Client: What surface does this nanobody cover on its target, the DUF4398 domain-containing protein from a Bdellovibrionales bacterium?

Target: MVALGLWGCASSPPVAEYAIARTALESAREKEAARYASGYWHRAEEYYRKGEKAFQDSDFNGARGYFERARIFAEKAENSTRLKLFQTGEGIP

Starting nanobody: QVQLQESGGGLVQPGGSLRLSCAASGSISSLDAIGWYRQPPGKQREWVATITNTGVILYADSVKGRFAISRDNAKNTVYLQMNDLKPEDTAVYYCNAWRGGVASWGQGTQVTVSS

Here is the predicted structure of the unmutated complex.
Amino acid sequence: MVALGLWGCASSPPVAEYAIARTALESAREKEAARYASGYWHRAEEYYRKGEKAFQDSDFNGARGYFERARIFAEKAENSTRLKLFQTGEGIP
Amino acid sequence: QVQLQESGGGLVQPGGSLRLSCAASGSISSLDAIGWYRQPPGKQREWVATITNTGVILYADSVKGRFAISRDNAKNTVYLQMNDLKPEDTAVYYCNAWRGGVASWGQGTQVTVSS
Repeated sequence: MVALGLWGCASSPPVAEYAIARTALESAREKEAARYASGYWHRAEEYYRKGEKAFQDSDFNGARGYFERARIFAEKAENSTRLKLFQTGEGIP
Repeated sequence: QVQLQESGGGLVQPGGSLRLSCAASGSISSLDAIGWYRQPPGKQREWVATITNTGVILYADSVKGRFAISRDNAKNTVYLQMNDLKPEDTAVYYCNAWRGGVASWGQGTQVTVSS
């Protein structure tokens, strides 16, 4: 019988989620999303910092959730920035 | 992409020590994270240790206190010092690194702990 759902099931650190969140934040930063989509950007940055804290504390489930949220908001920040720049005719090459 | 080459594997007696090396083709200071996984015979690959770009170090419970991960940025190399080795540490050990949201893996190095 397979033993399910107990502590120890999330023993791997969320290295993939960490790396992907970092990439998403850097991409959004390079597009100046802190300037053009500041609400989404600051949400992304806040979740990323919470993820780092949880990561250092070996709270891997918490860190995974925070990094996933950081990625999501960084992508929203970048998309919102791209839309604003597209509407002005300046940002999309 | 980052190319990774493991070395230092081999046959060792229980209680012995071995140091694995992972040489990267580029600067390891630009990696988000680099670490070690292992695949024991007939089992799934499992995480062993990770070091992040900010110096956070994490270990699997099964190796904590016996293994130590470190890096030498000048040599673009990450190490896994393995002490007090046990038969259950027998596995192919893989180096893994993340840059730009993309993972890179080495080819693996065999570690066999046997009397």

Consultant: It covers a mostly helical patch, with target Val15, Ala16, Tyr18, Ala19 and Phe55 in the middle, Pro13 and Phe60 to one side, and polar Arg22 and Thr23 to the other. Numbering runs sequentially along each chain, without an antibody scheme. The structures are computed, and each binding change reflects how a prediction model scores the interface, with nothing measured.

Client: What does p.Thr50Pro + p.Gly101Val do to the nanobody?

Consultant: It ranks lower than the start. Originally, Thr50 in CDR2 rests against target Val15, and the backbone of Gly101 in CDR3 hydrogen-bonds to target Thr23. The variant has no reliable docking. Proline could distort the strand, or valine could crowd Thr23.

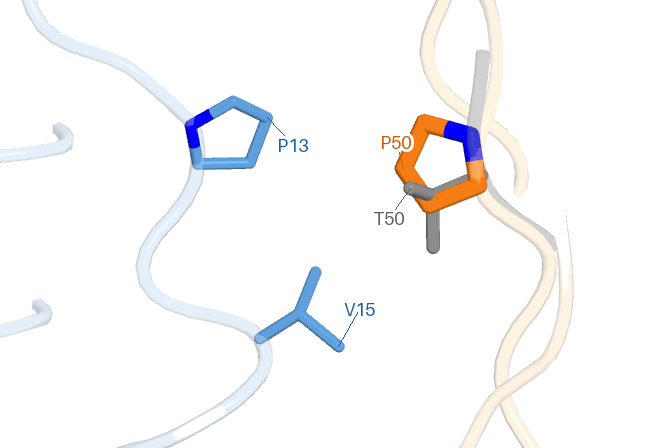
The p.Thr50Pro site near Pro13 and Val15, with the old side chain gray, the new one orange and target residues blue. Throughout, dashed lines are the polar contacts of just the one model drawn; some don't hold up in repeat predictions, and the text doesn't count them.

Client: And p.Ala33Met + p.Thr50Val?

Consultant: This design is predicted to bind more weakly than the start. Met33 in CDR1 reaches target Val15 and Tyr18, where alanine only grazes Val15. However, Val50 makes little contact, and binder Asn53 loses its hydrogen bond to Tyr18. The longer methionine may shift its neighbours, despite some new packing elsewhere.

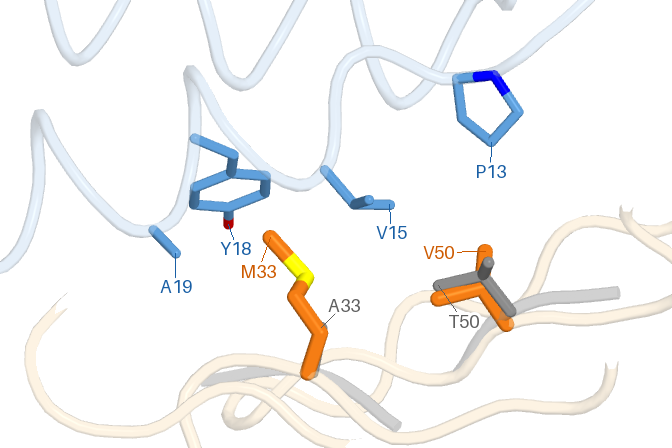
The replacements p.Ala33Met + p.Thr50Val with target Pro13, Val15, Tyr18 and Ala19.

Client: What about p.Trp98Met alone?

Consultant: It is far inferior by the score. Trp98 in CDR3 lies across target Val15, Ala16 and Ala19, and with methionine the model cannot place the binder confidently. Those small side chains probably form a shallow platform that suits a flat ring better than a flexible chain.

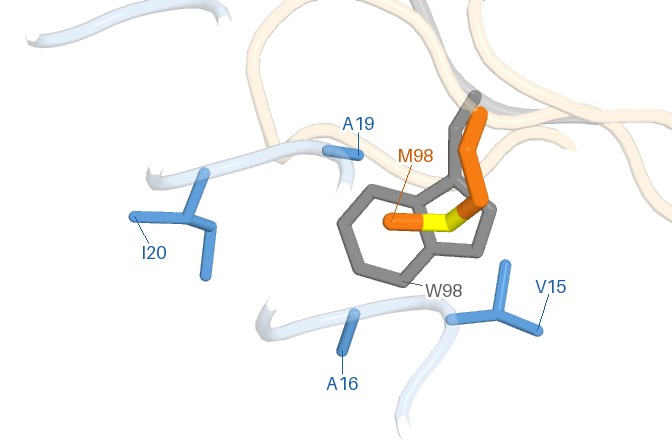
The p.Trp98Met variant overlaid on the earlier pose, by target Val15, Ala16, Ala19 and Ile20.

Client: How does p.Leu58Phe + p.Trp98Asp fare?

Consultant: It ranks far lower, and its placement is uncertain. Leu58 in CDR2 normally nestles against target Phe55 and Phe60. Trading the ring at 98 for a charge over nonpolar residues could explain the drop, so Phe58 cannot be judged separately.

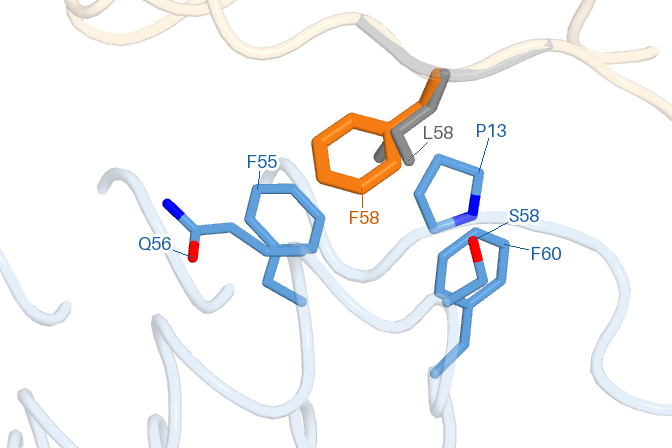
The p.Leu58Phe site superimposed on the earlier pose, near target Pro13, Phe55 and Phe60.

Client: What happens with just p.Gly101Leu?

Consultant: Predicted binding is much weaker, and no dependable complex emerges. Glycine lets the binder's backbone approach target Thr23 closely enough to hydrogen-bond. A side chain may obstruct that approach or disfavor the loop's shape.

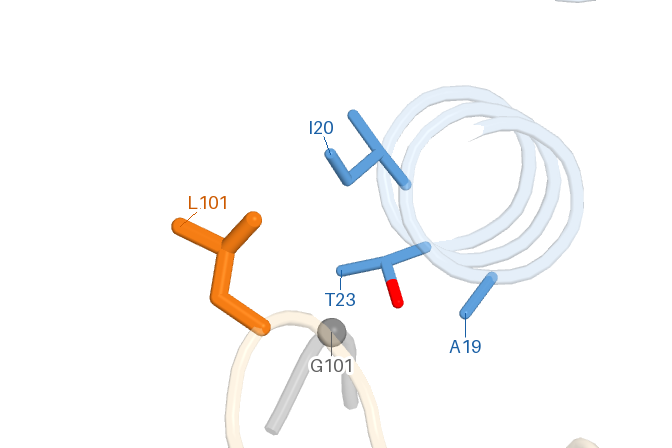
The p.Gly101Leu replacement beside target Ala19, Ile20 and Thr23.

Client: And p.Asp32Gly + p.Thr52Asn?

Consultant: The pair is predicted to be harmful. In the start, Asp32 in CDR1 touches target Ala19 and forms a salt bridge with Arg22, while Thr52 in CDR2 meets Tyr18 and Phe55. The variant's position is unresolved. Removing the charge or putting an amide between aromatic rings could each cost something.

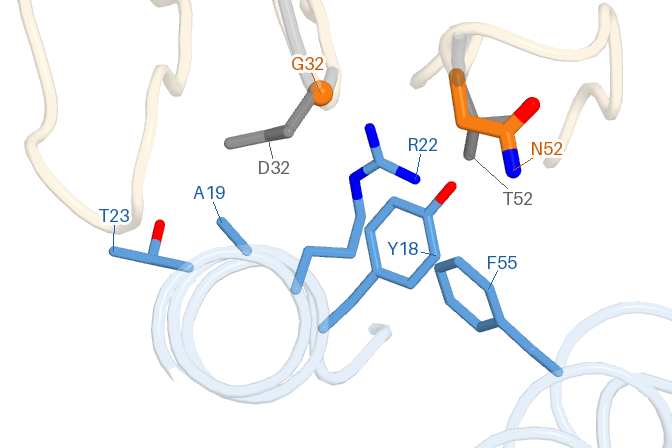
The p.Asp32Gly + p.Thr52Asn variant overlaid on the earlier pose, with target Tyr18, Ala19, Arg22 and Phe55.

Client: What does p.Thr52Leu do?

Consultant: It is predicted to bind more tightly and becomes the running best. Leu52 meets the same target rings as threonine, Tyr18 and Phe55, although binder Leu58 slips away from Phe60. A larger, fully nonpolar side chain plausibly fills the space between the rings better.

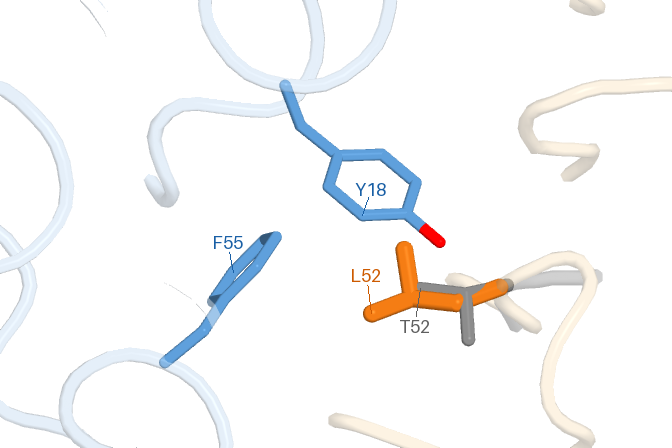
The p.Thr52Leu replacement with target Tyr18 and Phe55.

Client: From there, what about p.Leu52Pro + p.Asn53Asp?

Consultant: That ranks below the running best. Pro52 still touches target Tyr18 and Phe55. Asp53 in CDR2 gains a salt bridge to target Arg22 but gives up asparagine's hydrogen bond to Tyr18, while binder Thr54 gains one to target Glu52. The new bonds may not repay that loss and proline's shorter reach.

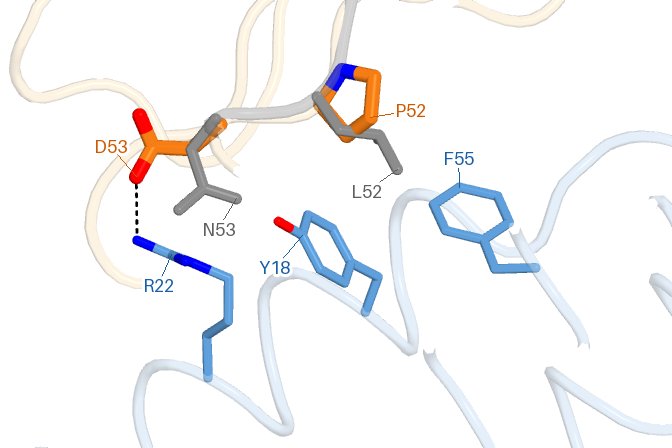
The replacements p.Leu52Pro + p.Asn53Asp beside target Tyr18, Arg22 and Phe55.

Client: How about p.Asn53Leu + p.Trp98Arg?

Consultant: It is inferior by the score. Leu53 stays against target Arg22 and bonds to Tyr18 through its backbone. Arg98 covers target Val15 and Ala16, whereas tryptophan in the running best also reaches Ala19 and Ile20. Binder Gly101 loses its bond to Thr23 too, so a poorly seated CDR3 seems the likelier cause.

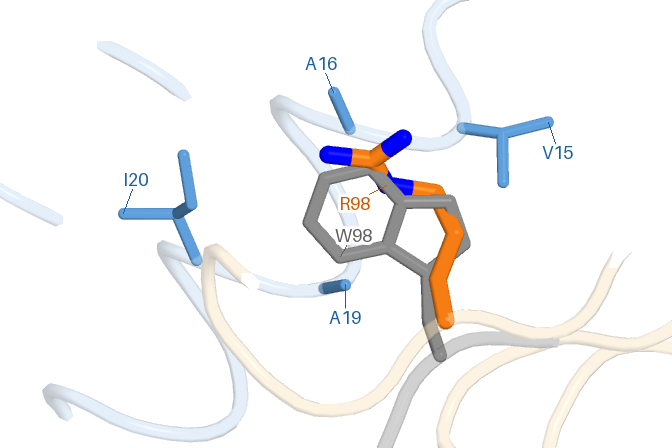
The p.Trp98Arg site with target Val15, Ala16, Ala19 and Ile20.

Client: And p.Asp32Glu + p.Gly101Leu?

Consultant: This design ranks much lower, with no trustworthy binding geometry. Glutamate keeps the charge that pairs with target Arg22, but Leu101, where glycine meets Thr23, already causes a large drop alone. That leaves the effect of Glu32 unknown.

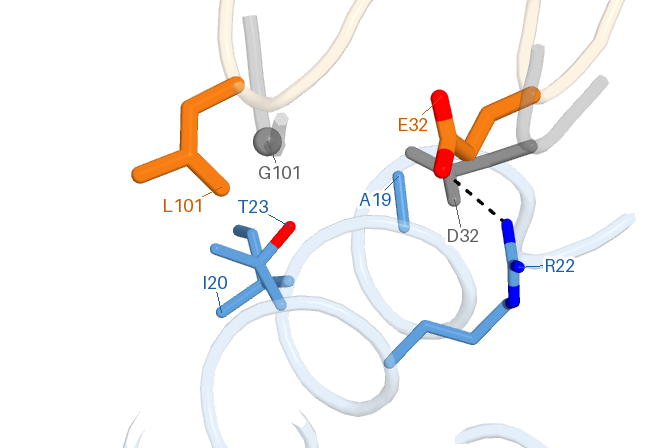
The replacements p.Asp32Glu + p.Gly101Leu near target Ala19, Ile20, Arg22 and Thr23.

Client: What comes of p.Thr54Asp + p.Gly101Ala?

Consultant: The prediction is much weaker binding, without a settled pose. Thr54 in CDR2 only brushes target Tyr18 and Glu52. Aspartate might be repelled by Glu52, or even alanine might be too large at 101. The latter fits the other designs lacking that glycine, though it isn't isolated here.

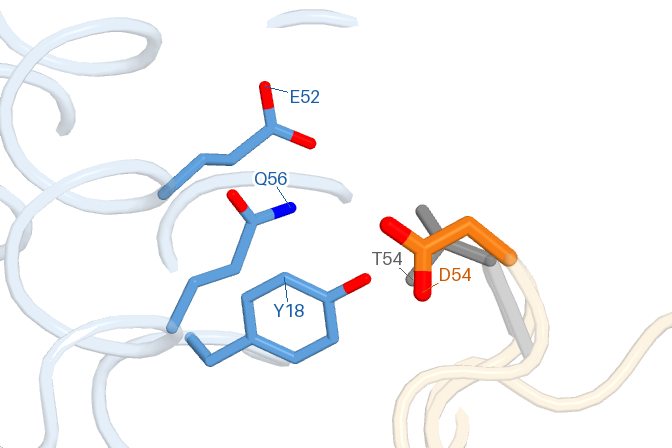
The p.Thr54Asp site laid over the earlier pose, near target Tyr18, Glu52 and Gln56.

Client: What about p.Thr50Val + p.Trp98Tyr?

Consultant: Together they are predicted to be helpful, and both join Leu52 in the running best. Val50 sits against target Val15, which threonine only skims in the Leu52 design. Tyr98 keeps a ring over Val15, Ala16 and Ala19, though it misses Ile20. Both suit a nonpolar surface, but Val50 also appears in a lower-ranking pair, so neither earns sole credit.

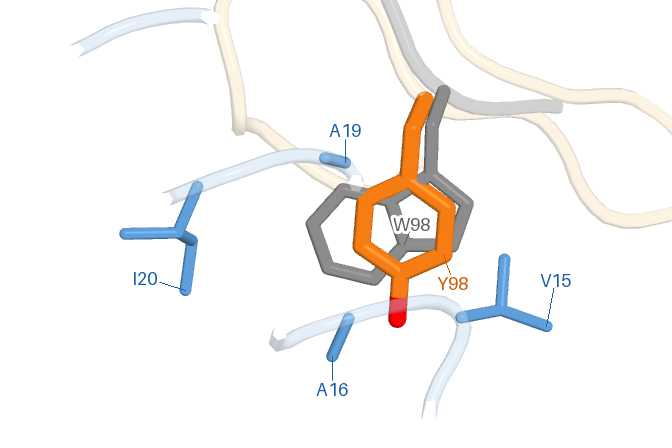
The p.Trp98Tyr replacement with target Val15, Ala16, Ala19 and Ile20.

Client: And p.Thr54Glu + p.Leu58Ile on top of that?

Consultant: This is far superior by the score, so both carry forward. Unlike the marginal threonine, Glu54 hydrogen-bonds to target Tyr18 and Tyr48 and forms a salt bridge with Arg22. Ile58 adds target Pro13 and Phe60 to leucine's contact with Phe55. Binder Ala33 now meets Tyr18, and Val56 meets Gln56. These gains apparently outweigh Glu54's closeness to the like-charged target Glu52 and the loss of Asn53's bond to Tyr18. Either replacement could contribute.

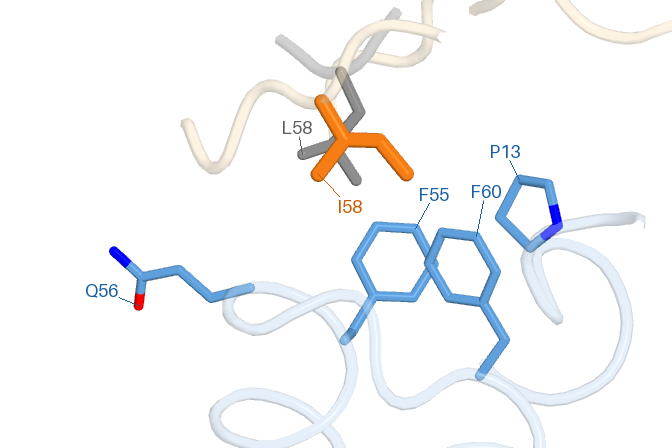
The p.Leu58Ile replacement among target Pro13, Phe55, Gln56 and Phe60.

Client: How does p.Asp32Leu + p.Tyr98Arg compare?

Consultant: It ranks far below the running best. Leu32 touches target Ala19 and Arg22 but cannot form aspartate's salt bridge. Arg98 reaches the same residues as tyrosine, yet brings a charge to that nonpolar platform. As in the earlier Arg98 design, binder Gly101 loses its bond to Thr23, and Ala33 also leaves Tyr18. Similar neighbours evidently need not mean a similar fit.

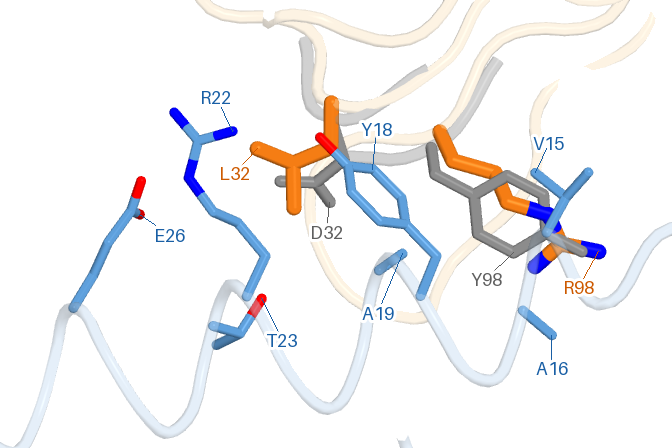
The replacements p.Asp32Leu + p.Tyr98Arg with target Val15, Ala16, Ala19, Arg22 and Thr23.

Client: What about p.Asn53Gly + p.Gly100Asn?

Consultant: Weaker binding is predicted. In the running best, Asn53 leans on target Arg22 and hydrogen-bonds to it. Glycine offers a backbone bond to Tyr18 instead, while binder Ala33 loses contact with that ring. Position 100 in CDR3 hardly reaches target Thr23 either way, so the contacts point tentatively to position 53.

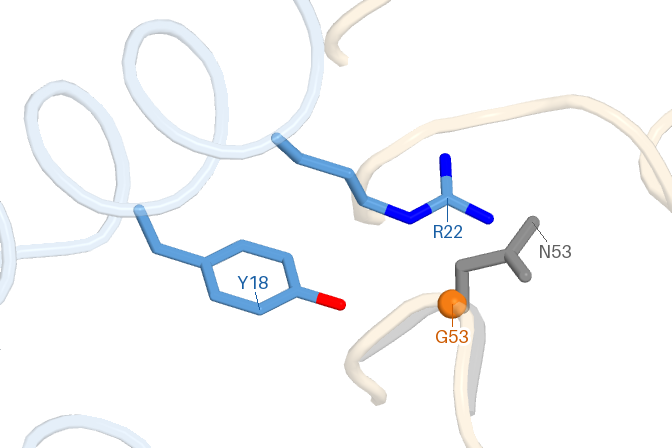
The p.Asn53Gly site beside target Tyr18 and Arg22.

Client: And p.Leu52Phe?

Consultant: It is predicted to be very harmful, and the docking becomes unreliable. Leucine fits against target Tyr18 and Phe55, where a rigid ring is probably too bulky. Its advantage over threonine therefore looks like a matter of shape as well as hydrophobicity.

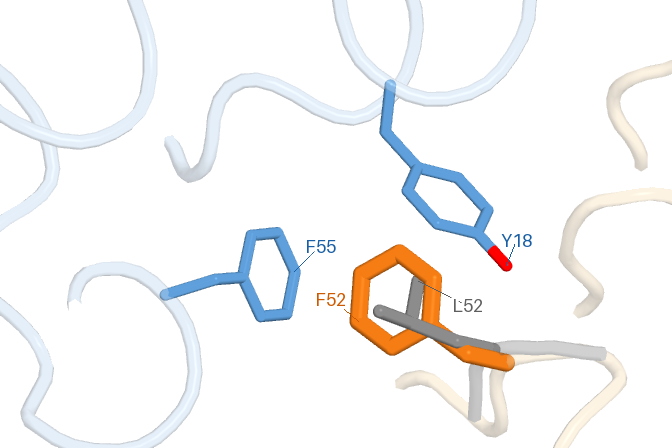
The p.Leu52Phe variant overlaid on the earlier pose, with target Tyr18 and Phe55.

Client: Which design is best overall?

Consultant: The one carrying p.Thr50Val + p.Thr52Leu + p.Thr54Glu + p.Leu58Ile + p.Trp98Tyr. It ranks far higher than the start and has a confidently predicted interface.

Final nanobody: QVQLQESGGGLVQPGGSLRLSCAASGSISSLDAIGWYRQPPGKQREWVAVILNEGVIIYADSVKGRFAISRDNAKNTVYLQMNDLKPEDTAVYYCNAYRGGVASWGQGTQVTVSS

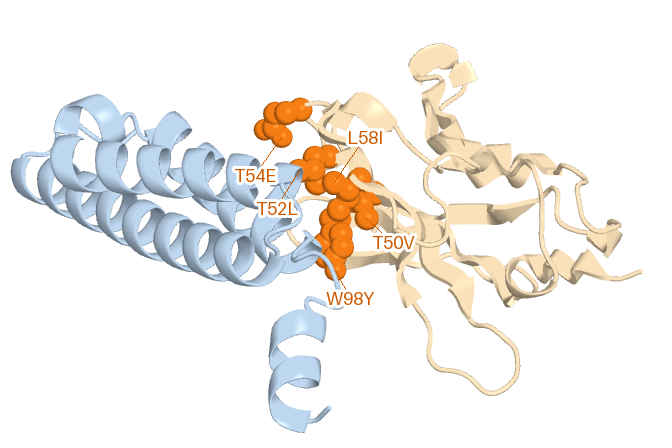
The whole final complex, with the target pale blue, the binder pale orange and side chains differing from the start as orange spheres.

Client: So what does this target want from a binder?

Consultant: The predictions favor medium-sized aliphatic side chains on its hydrophobic patch: Leu52 against target Tyr18 and Phe55, Val50 against Val15, and Ile58 against Pro13, Phe55 and Phe60, alongside framework Trp47. They also favor an aromatic ring at binder 98 over target Val15, Ala16 and Ala19, and glycine at 101 for the backbone bond to Thr23. Around target Arg22 they favor binder Asp32, Asn53 and Glu54, the last also reaching Tyr18 and Tyr48.

They argue against phenylalanine at 52, methionine or a charge at 98, a side chain at 101, and losing the acid at 32. The evidence is clearest for 52, 98 and 101, where single replacements are compared, while the other preferences rest on paired replacements and modelled contacts.